Mutating a minibinder against SarZ

The binder covered a patch of the HTH-type transcriptional regulator SarZ, from Bacillales, made up of helices and neighbouring loops, where aromatic and aliphatic side chains lay among charged ones. The binder itself was a 66-residue chain with two helices.

Target sequence: MDNQLDQSKIEHIIQVCACANLRTVSGSLTQLYNRLLKPSGLKITQYYMLGNIFCFPNISISKLGELMLLDQTTVTRNLNILKESAYVTIMRDEYDSRTKIVSITETGIEKLNEAEPILSHVQNIVEESFGKKEYSDLVNKLEGLQKVIEEYDRKVQ

Starting binder: MTFTKSELKRMQRRYQKYKSEYEKLIKRLKKSGGSLAARYMIRFAEKEITRLEPMLAWVKKQLLLQ

A model of the two together, with the target as the first chain:
């Protein structure tokens, strides 16, 4: 092989890259869940954002991004959609005006209650179609990979 | 400090409430098993409790100074 870049080496690394493979499957799953979740009126990211706001009352916008592993642009875009639908309110913290906090509304809680059985049904379809054991094995392997990532991050600190 | 006694008491109740709610959430998530998502939420809630503890201690100290 000469000193020039070999296209077959690039094609190989793309095929084995953990990040590329996981992003592809995640994108495909997101499109599938959004399609099946359409009767709920929520996209999957919005459902989870609303759920996290419900579980962590008065969470700051920056903490919400940290919790969901989303960049600020994605958080802001989806949060504005939830605000426009009146599912959340965004207010400045009473004791720190530099901090914006998010609260779920009664209408937002009603939307979560409405959407939950739809998401549960979608999840069951995916688990049945893939195989319940196969899905469980996948989740375990994802947990294993996550632990490797966390171990590496701890050593870099 | 510039906070009134009433404001400090309200802050104290607020921080205590959040800490209690996060502790309850952790217990529920641990009871339902160890999924990746649940583990991540537990760690996040634990970090928030750790952050709230010095804030609560600071408020208690300010109340004693009044």
């Amino acid at each position: 092989m000469d000193n020039q870049l070999d296209q077959s080496k690039i094609e190989h690394i793309i095929q084995v890259c953990a990040c590329a493979n996981l992003r592809t499957v995640s994108g495909s799953l997101t499109q599938l869940y959004n399609r099946l979740l359409k009767p709920s009126g929520l996209k999957i990211t919005q459902y989870y954002m609303l759920g996290n706001i419900f579980c962590f009352p008065n969470i700051s916008i920056s903490k919400l991004g940290e919790l969901m592993l989303l960049d600020q642009t994605t958080v802001t875009r989806n949060l504005n959609i939830l605000k426009e639908s009146a599912y959340v309110t965004i207010m400045r913290d009473e004791y720190d005006s530099r901090t914006k906090i998010v609260s779920i509304t009664e209408t937002g809680i009603e939307k979560l209650n409405e959407a939950e059985p739809i998401l549960s049904h979608v999840q069951n379809i995916v688990e049945e179609s893939f195989g319940k054991k196969e899905y469980s094995d996948l989740v375990n392997k994802l947990e294993g990979l996550q632990k490797v990532i966390e171990e590496y991050d701890r050593k870099v600190q | 400090m510039t906070f009134t006694k009433s404001e400090l008491k309200r802050m104290q109740r607020r921080y205590q409430k959040y800490k209690s709610e996060y502790e309850k959430l952790i217990k529920r998530l641990k009871k339902s098993g160890g999924s990746l998502a649940a583990r991540y939420m537990i760690r996040f809630a634990e970090k928030e409790i750790t952050r709230l503890e010095p804030m609560l201690a600071w408020v208690k100290k300010q109340l004693l100074l009044q």

Every structure and binding outcome described here was computed, not measured. A script chose the mutations, always in the binder, and each variant was built on and compared with the current lead, initially the starting design.

1. E21L changed a glutamate that grazed target Pro57, and R39F an arginine that formed a salt bridge with target Glu150. Computed binding was essentially unchanged, and neither was kept. Leu21 packed on Pro57 while Phe39 hardly reached Glu150, so either the bridge mattered little or the new packing offset its loss.

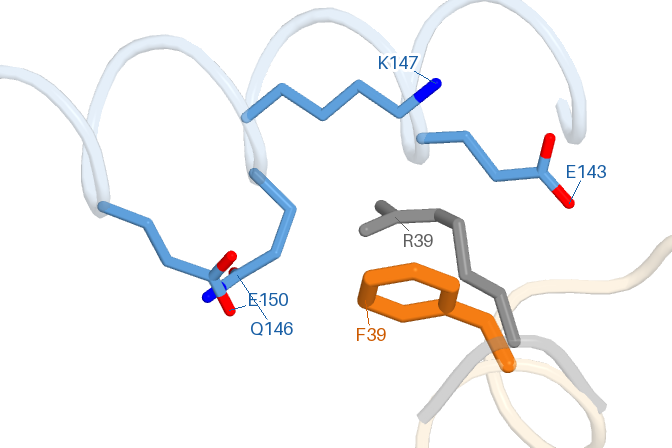
R39F near target Glu143, Gln146, Lys147 and Glu150, with the old side chain gray, the new one orange and target residues blue. Throughout, dashed lines are the polar contacts of just the one model drawn; the text follows the consensus of the predictions, so the two can differ.

2. M1K altered a residue with no lasting target contact, and M11F one that lay against target Tyr95. The pair was predicted to be tolerated, without displacing the lead. Phe11 touched both Glu94 and Tyr95 of the target, but binder Glu48 lost its packing on target Lys63, perhaps cancelling any gain.

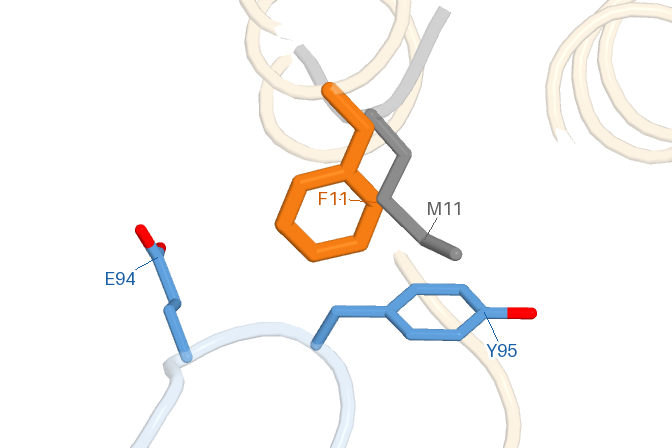
M11F beside target Glu94 and Tyr95.

3. L25K, L36F and F44L came together. Leu25 had packed on target Cys55 and Phe56, Leu36 had met Glu143 and Gln146, and Phe44 had lain against Phe56, Ile59, Lys63, Glu66 and Leu67. Predicted affinity fell, and no reliable pose emerged. Adding a charge and shrinking a side chain beside the same hydrophobic patch could have been costly, though no single mutation could be blamed.

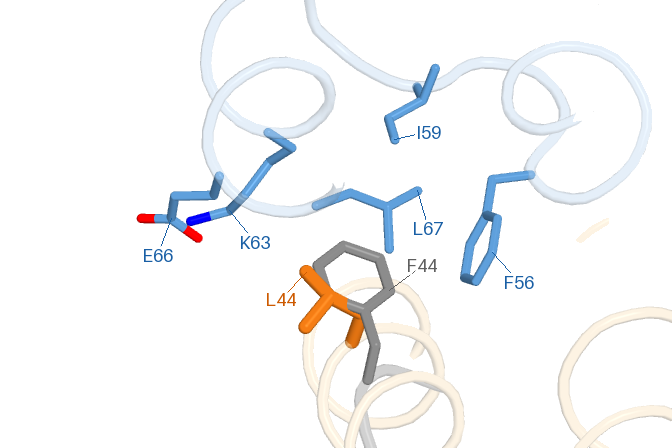
F44L among target Phe56, Ile59, Lys63, Glu66 and Leu67.

4. R10K replaced an arginine that brushed target Glu94 and Tyr95. Y40D replaced a tyrosine that hydrogen-bonded to the backbone of target Glu66 and packed on Leu67 and Leu69. The calculation disfavored the variant. Lys10 made no steady contact and Asp40 only grazed Leu67; a short, negative side chain probably suited neither the leucines nor nearby Glu66.

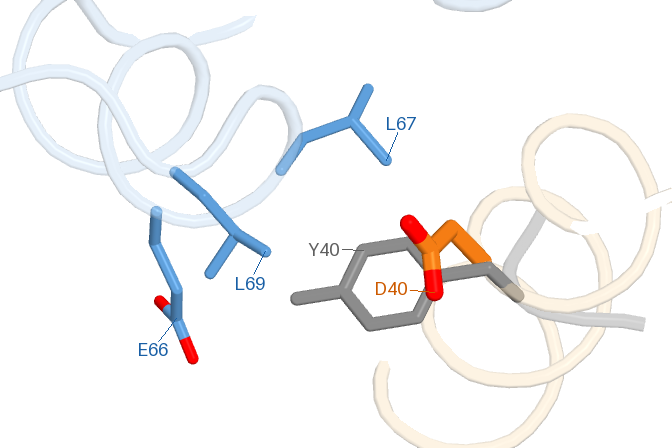
Y40D beside target Glu66, Leu67 and Leu69.

5. Y18D removed a ring that packed on and hydrogen-bonded to target Asn58, Y40Q changed the tyrosine at target Glu66, Leu67 and Leu69, and M55R changed a residue without stable contacts. Computed binding went up, and all three entered the current lead. Gln40 hydrogen-bonded to the Leu67 backbone, which a neutral amide could plausibly do better than aspartate. Yet Asp18 and Arg55 made no steady contacts and binder Arg39 lost its salt bridge, so the contacts did not account for the gain.

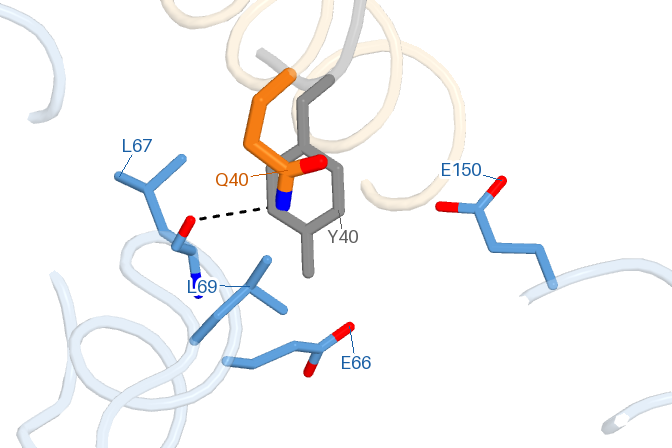
Y40Q with target Glu66, Leu67, Leu69 and Glu150.

6. Y22F took a hydroxyl from a ring resting on target Phe56, and F44Y added one to the ring lying among target Phe56, Ile59, Lys63, Glu66 and Leu67. The exchange was predicted to be damaging. Both rings still reached Phe56, but Tyr44 lost Glu66 and binder Ala45 came off Phe56. The added hydroxyl may have disturbed a close fit, although the missing one could also have mattered.

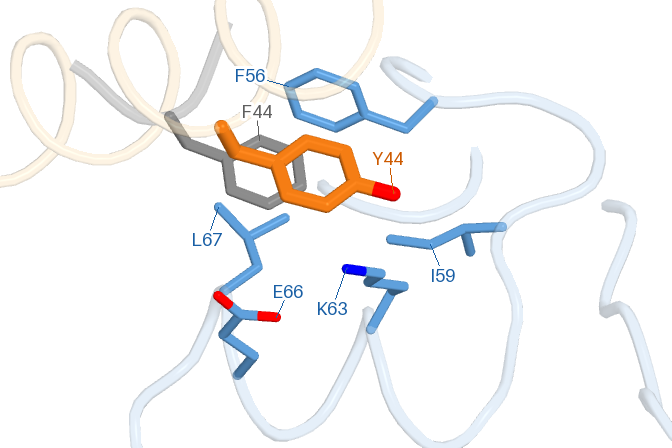
F44Y among target Phe56, Ile59, Lys63, Glu66 and Leu67.

7. R10W replaced an arginine now salt-bridged to target Glu94 and hydrogen-bonded to Tyr95, while F44M and A45E changed two neighbours that packed on target Phe56. Predicted affinity fell sharply, leaving no trustworthy pose. Losing the ring while pushing a carboxylate toward Phe56 was a likely cause.

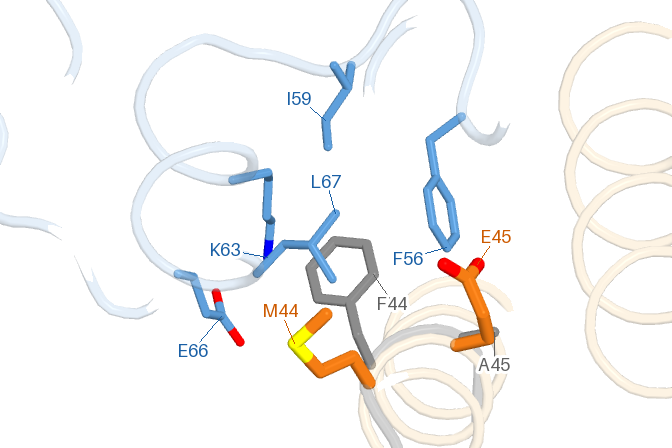
F44M and A45E, laid onto the earlier design's pose, with target Phe56, Ile59, Lys63, Glu66 and Leu67.

8. Y15F changed a residue with no steady target contact, and L36P a leucine in the second helix that packed on target Leu142 and Glu143. The calculation strongly favored this variant, which became the current lead. Phe15 still made no lasting contact, but Pro36 added Gln146. Binder Arg39 packed on target Lys147 and regained Glu150, and binder Gln40 bonded to the target's Glu66 backbone. Proline often suits the first turn of a helix and may have steadied this end, though its effect was not isolated.

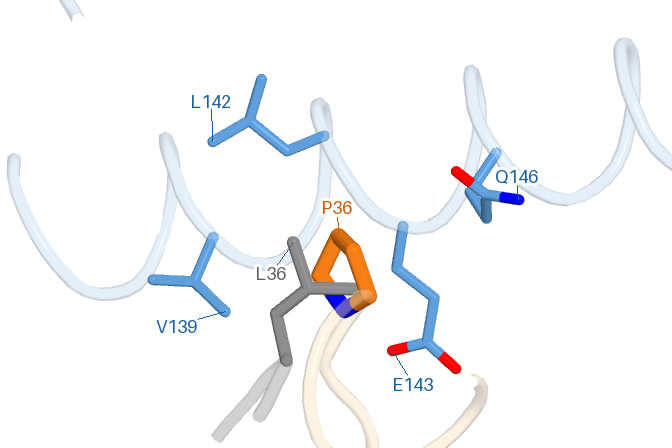
L36P against target Val139, Leu142, Glu143 and Gln146.

9. R14N, L25A and K47A shortened three side chains. Arg14 had paired with target Asp93 and packed on Tyr95, Leu25 had rested on Phe56, and Lys47 had paired with Glu66. Computed binding went down. Asn14 hydrogen-bonded to Tyr95, but neither alanine held a contact, and the loss of two salt bridges and a hydrophobic contact probably outweighed the gains elsewhere.

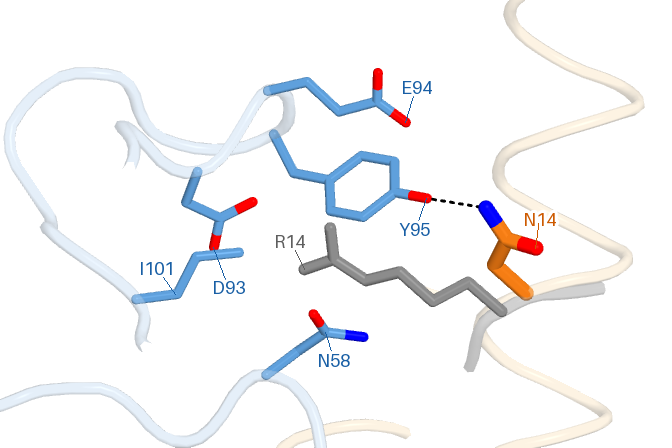
R14N near target Asn58, Asp93, Glu94, Tyr95 and Ile101.

10. P36R replaced the proline on target Leu142, Glu143 and Gln146, and M41A the methionine on target Cys55. The pair was disfavored by the calculation. Arg36 kept Glu143, with a backbone hydrogen bond, and Gln146, but lost Leu142; Ala41 merely brushed Phe56. Both positions gave up nonpolar packing, which may explain the result.

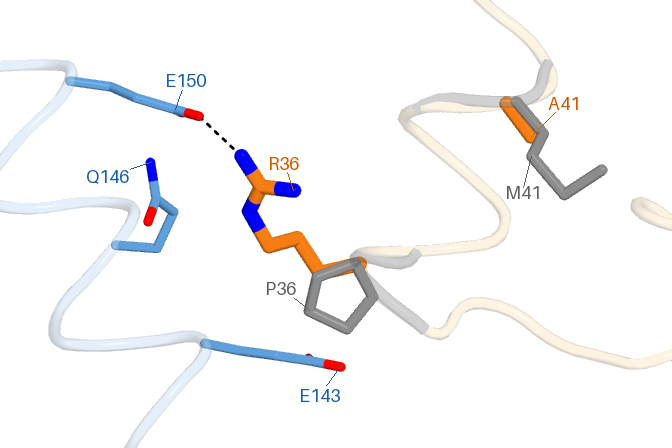
P36R and M41A, with the old binder laid onto the new pose, and target Glu143, Gln146 and Glu150.

11. A45R enlarged the alanine against target Phe56, and E48K reversed the charge that paired with target Lys63. This was predicted to be severely damaging, and the binder could not be placed with confidence. Arginine probably crowded Phe56, and lysine would have faced a like charge.

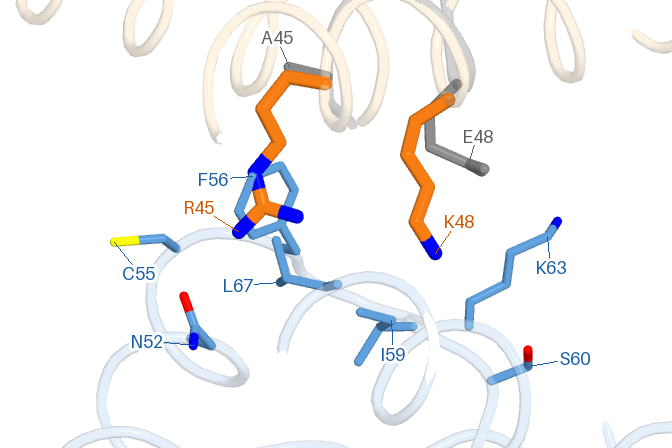
A45R and E48K, laid onto the earlier design's pose, near target Cys55, Phe56, Ile59, Lys63 and Leu67.

12. R10W replaced the arginine paired with target Glu94, and M41I the methionine packed on target Cys55. Predicted affinity fell. Trp10 settled on Tyr95, and Ile41 touched Phe56 instead of Cys55. The branched isoleucine may have lacked the necessary reach, but tryptophan could have shared the blame.

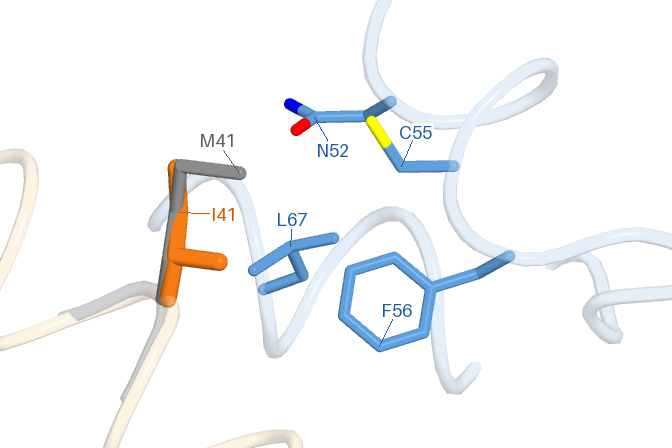
M41I near target Asn52, Cys55, Phe56 and Leu67.

13. E7Q neutralized a glutamate at the edge of target Tyr95, and R10N removed the arginine paired with target Glu94. Computed binding held level, and the lead stayed. Both amides only skimmed Tyr95, suggesting that the Glu94 salt bridge was dispensable.

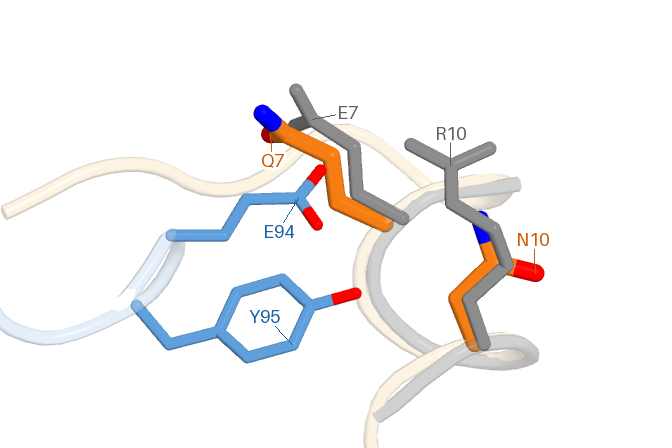
R10N and E7Q beside target Glu94 and Tyr95.

14. M41Y, R43I and F44L changed, respectively, the contact with target Cys55, a salt bridge to target Glu150, and the ring amid the target's Phe56 patch. The set was predicted to be tolerated but was not adopted. Ile43 scarcely met Glu150, and Leu44 kept only Phe56, Lys63 and Leu67. Tyr41, however, hydrogen-bonded to Asn52 and packed on Asn52, Cys55, Phe56 and Leu67, so its ring may have compensated for the one removed.

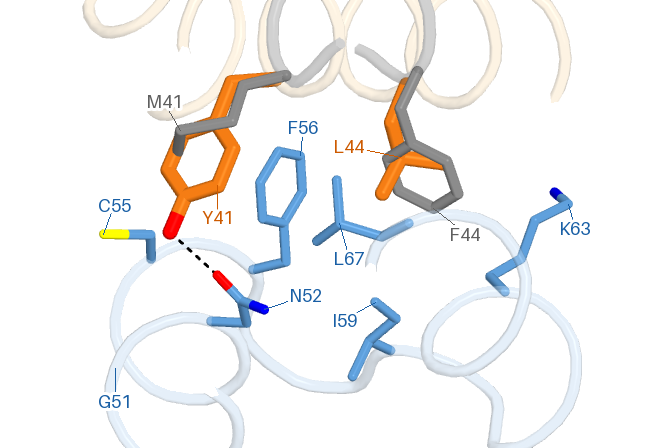
F44L and M41Y among target Asn52, Cys55, Phe56, Ile59, Lys63 and Leu67.

15. Y22R replaced a ring on target Phe56, and E48P the glutamate paired with target Lys63. Computed binding went down steeply. Arg22 hardly touched Phe56, Pro48 held no contact, and the binder also lost contacts with target Glu94 and Tyr95. A proline in mid-helix, unable to donate a backbone hydrogen bond, could have distorted the binder.

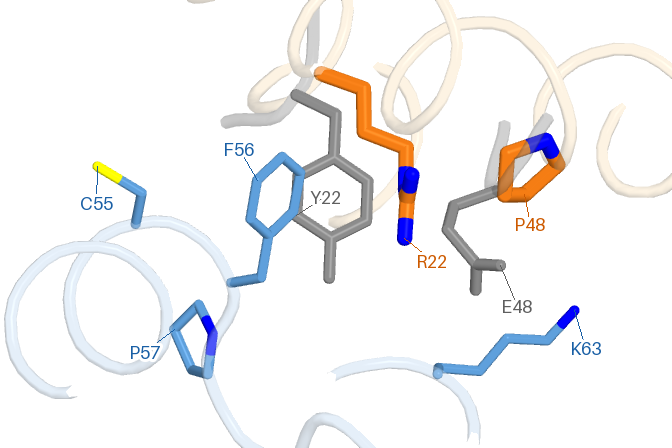
Y22R and E48P with target Cys55, Phe56, Pro57 and Lys63.

16. E7Q again changed the glutamate grazing target Tyr95, and L65A a leucine without steady target contact. Predicted affinity barely moved, and neither was retained. Gln7 brushed target Glu94 and Tyr95 and Ala65 stayed clear, as would be expected of peripheral positions.

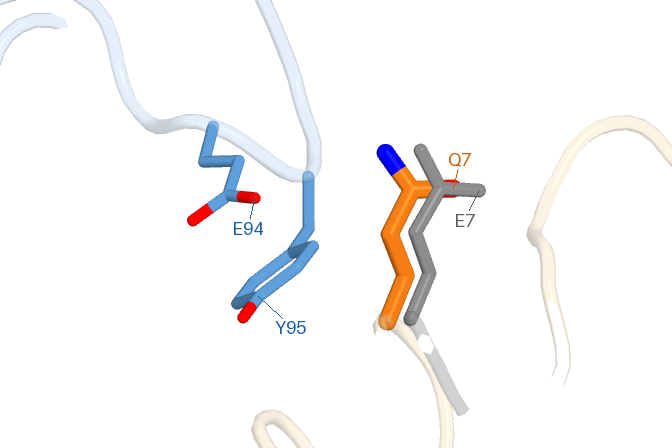
E7Q beside target Glu94 and Tyr95.

17. D18R reversed a charge that lightly touched target Asn58. R39K replaced an arginine that packed on target Glu143 and Lys147 and paired with Glu150. The calculation disfavored the pair. Arg18 remained marginal, while Lys39 paired with Glu143 instead, and binder Pro36, Gln40 and Arg43 each lost some packing. Since the Glu150 bridge had been lost before without penalty, this wider loosening was the likelier cause.

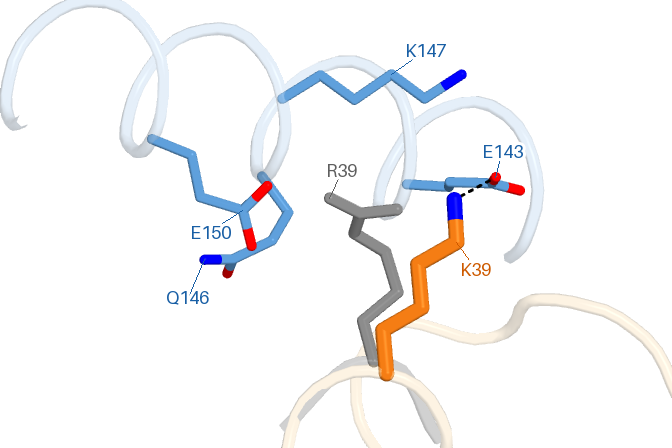
R39K among target Glu143, Gln146, Lys147 and Glu150.

18. M11F changed the methionine on target Tyr95, and R43K an arginine that packed on and paired with target Glu150. The combination was predicted to be advantageous and became the current lead. Lys43 kept the salt bridge, and Phe11 packed on Glu94 and Tyr95. Binder Phe15 and Arg55 also reached Tyr95, and binder Asp18 hydrogen-bonded to target Asn58. Fuller enclosure of Tyr95 may have helped, but M11F had brought no gain in variant 2, so the background or R43K probably mattered.

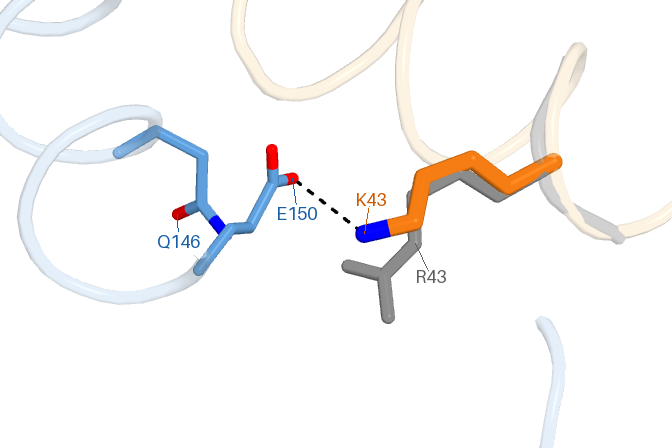
R43K beside target Gln146 and Glu150.

19. F44N replaced the ring on target Phe56, Ile59, Lys63 and Leu67, and V59K a valine that grazed target Tyr95. Predicted affinity fell a long way. Asn44 retained only Leu67, Lys59 stayed marginal, and binder Phe3, Phe11 and Phe15 lost contacts with the target's Glu94–Tyr95 loop. A small polar side chain probably could not cover the hydrophobic patch.

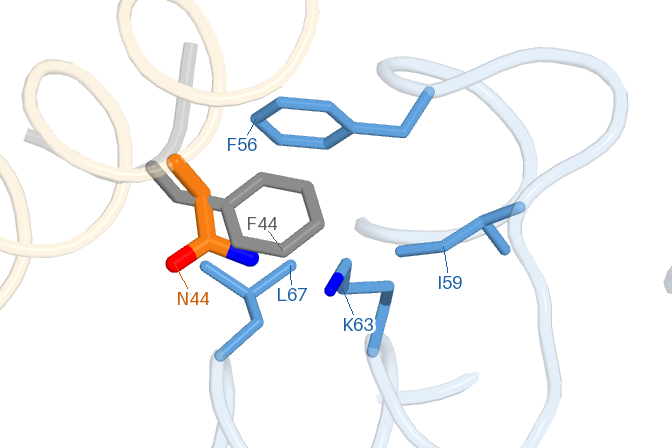
F44N among target Phe56, Ile59, Lys63 and Leu67.

The best design overall was variant 18, carrying M11F, Y15F, Y18D, L36P, Y40Q, R43K and M55R. Its predicted binding was far better than that of the start, and its interface was modelled with confidence.

Final binder: MTFTKSELKRFQRRFQKDKSEYEKLIKRLKKSGGSPAARQMIKFAEKEITRLEPRLAWVKKQLLLQ

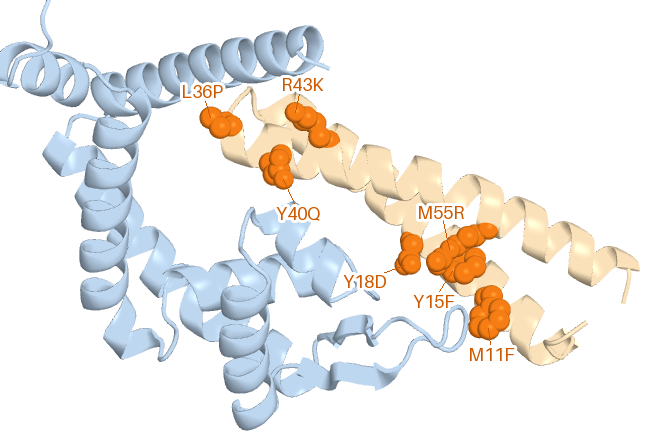
The final complex, with the target pale blue, the binder pale orange and side chains that differ from the start as orange spheres.

Mutations always came in groups, so preferences at single positions remained inferences. Above all, the predictions favored nonpolar cover for the target's Cys55, Phe56, Ile59 and Leu67: phenylalanine at binder position 44, a small Ala45, and Tyr22, Leu25 and Met41 around them. Leucine at 44 was tolerated only in the variant that supplied a ring at 41.

Around this core, they favored proline at binder position 36 against the target's Leu142–Gln146 stretch, a neutral hydrogen-bonding Gln40 at the target's Glu66–Leu67 backbone, and aromatic side chains at 3, 11, 15 and 58 around target Tyr95. The favored design also matched charges, with binder Arg14 on target Asp93, Lys47 on Glu66, Glu48 on Lys63, and Arg39 and Lys43 on Glu150. The calculations argued against charged or small polar side chains facing target Phe56, aspartate at binder position 40, and lysine or proline at 48.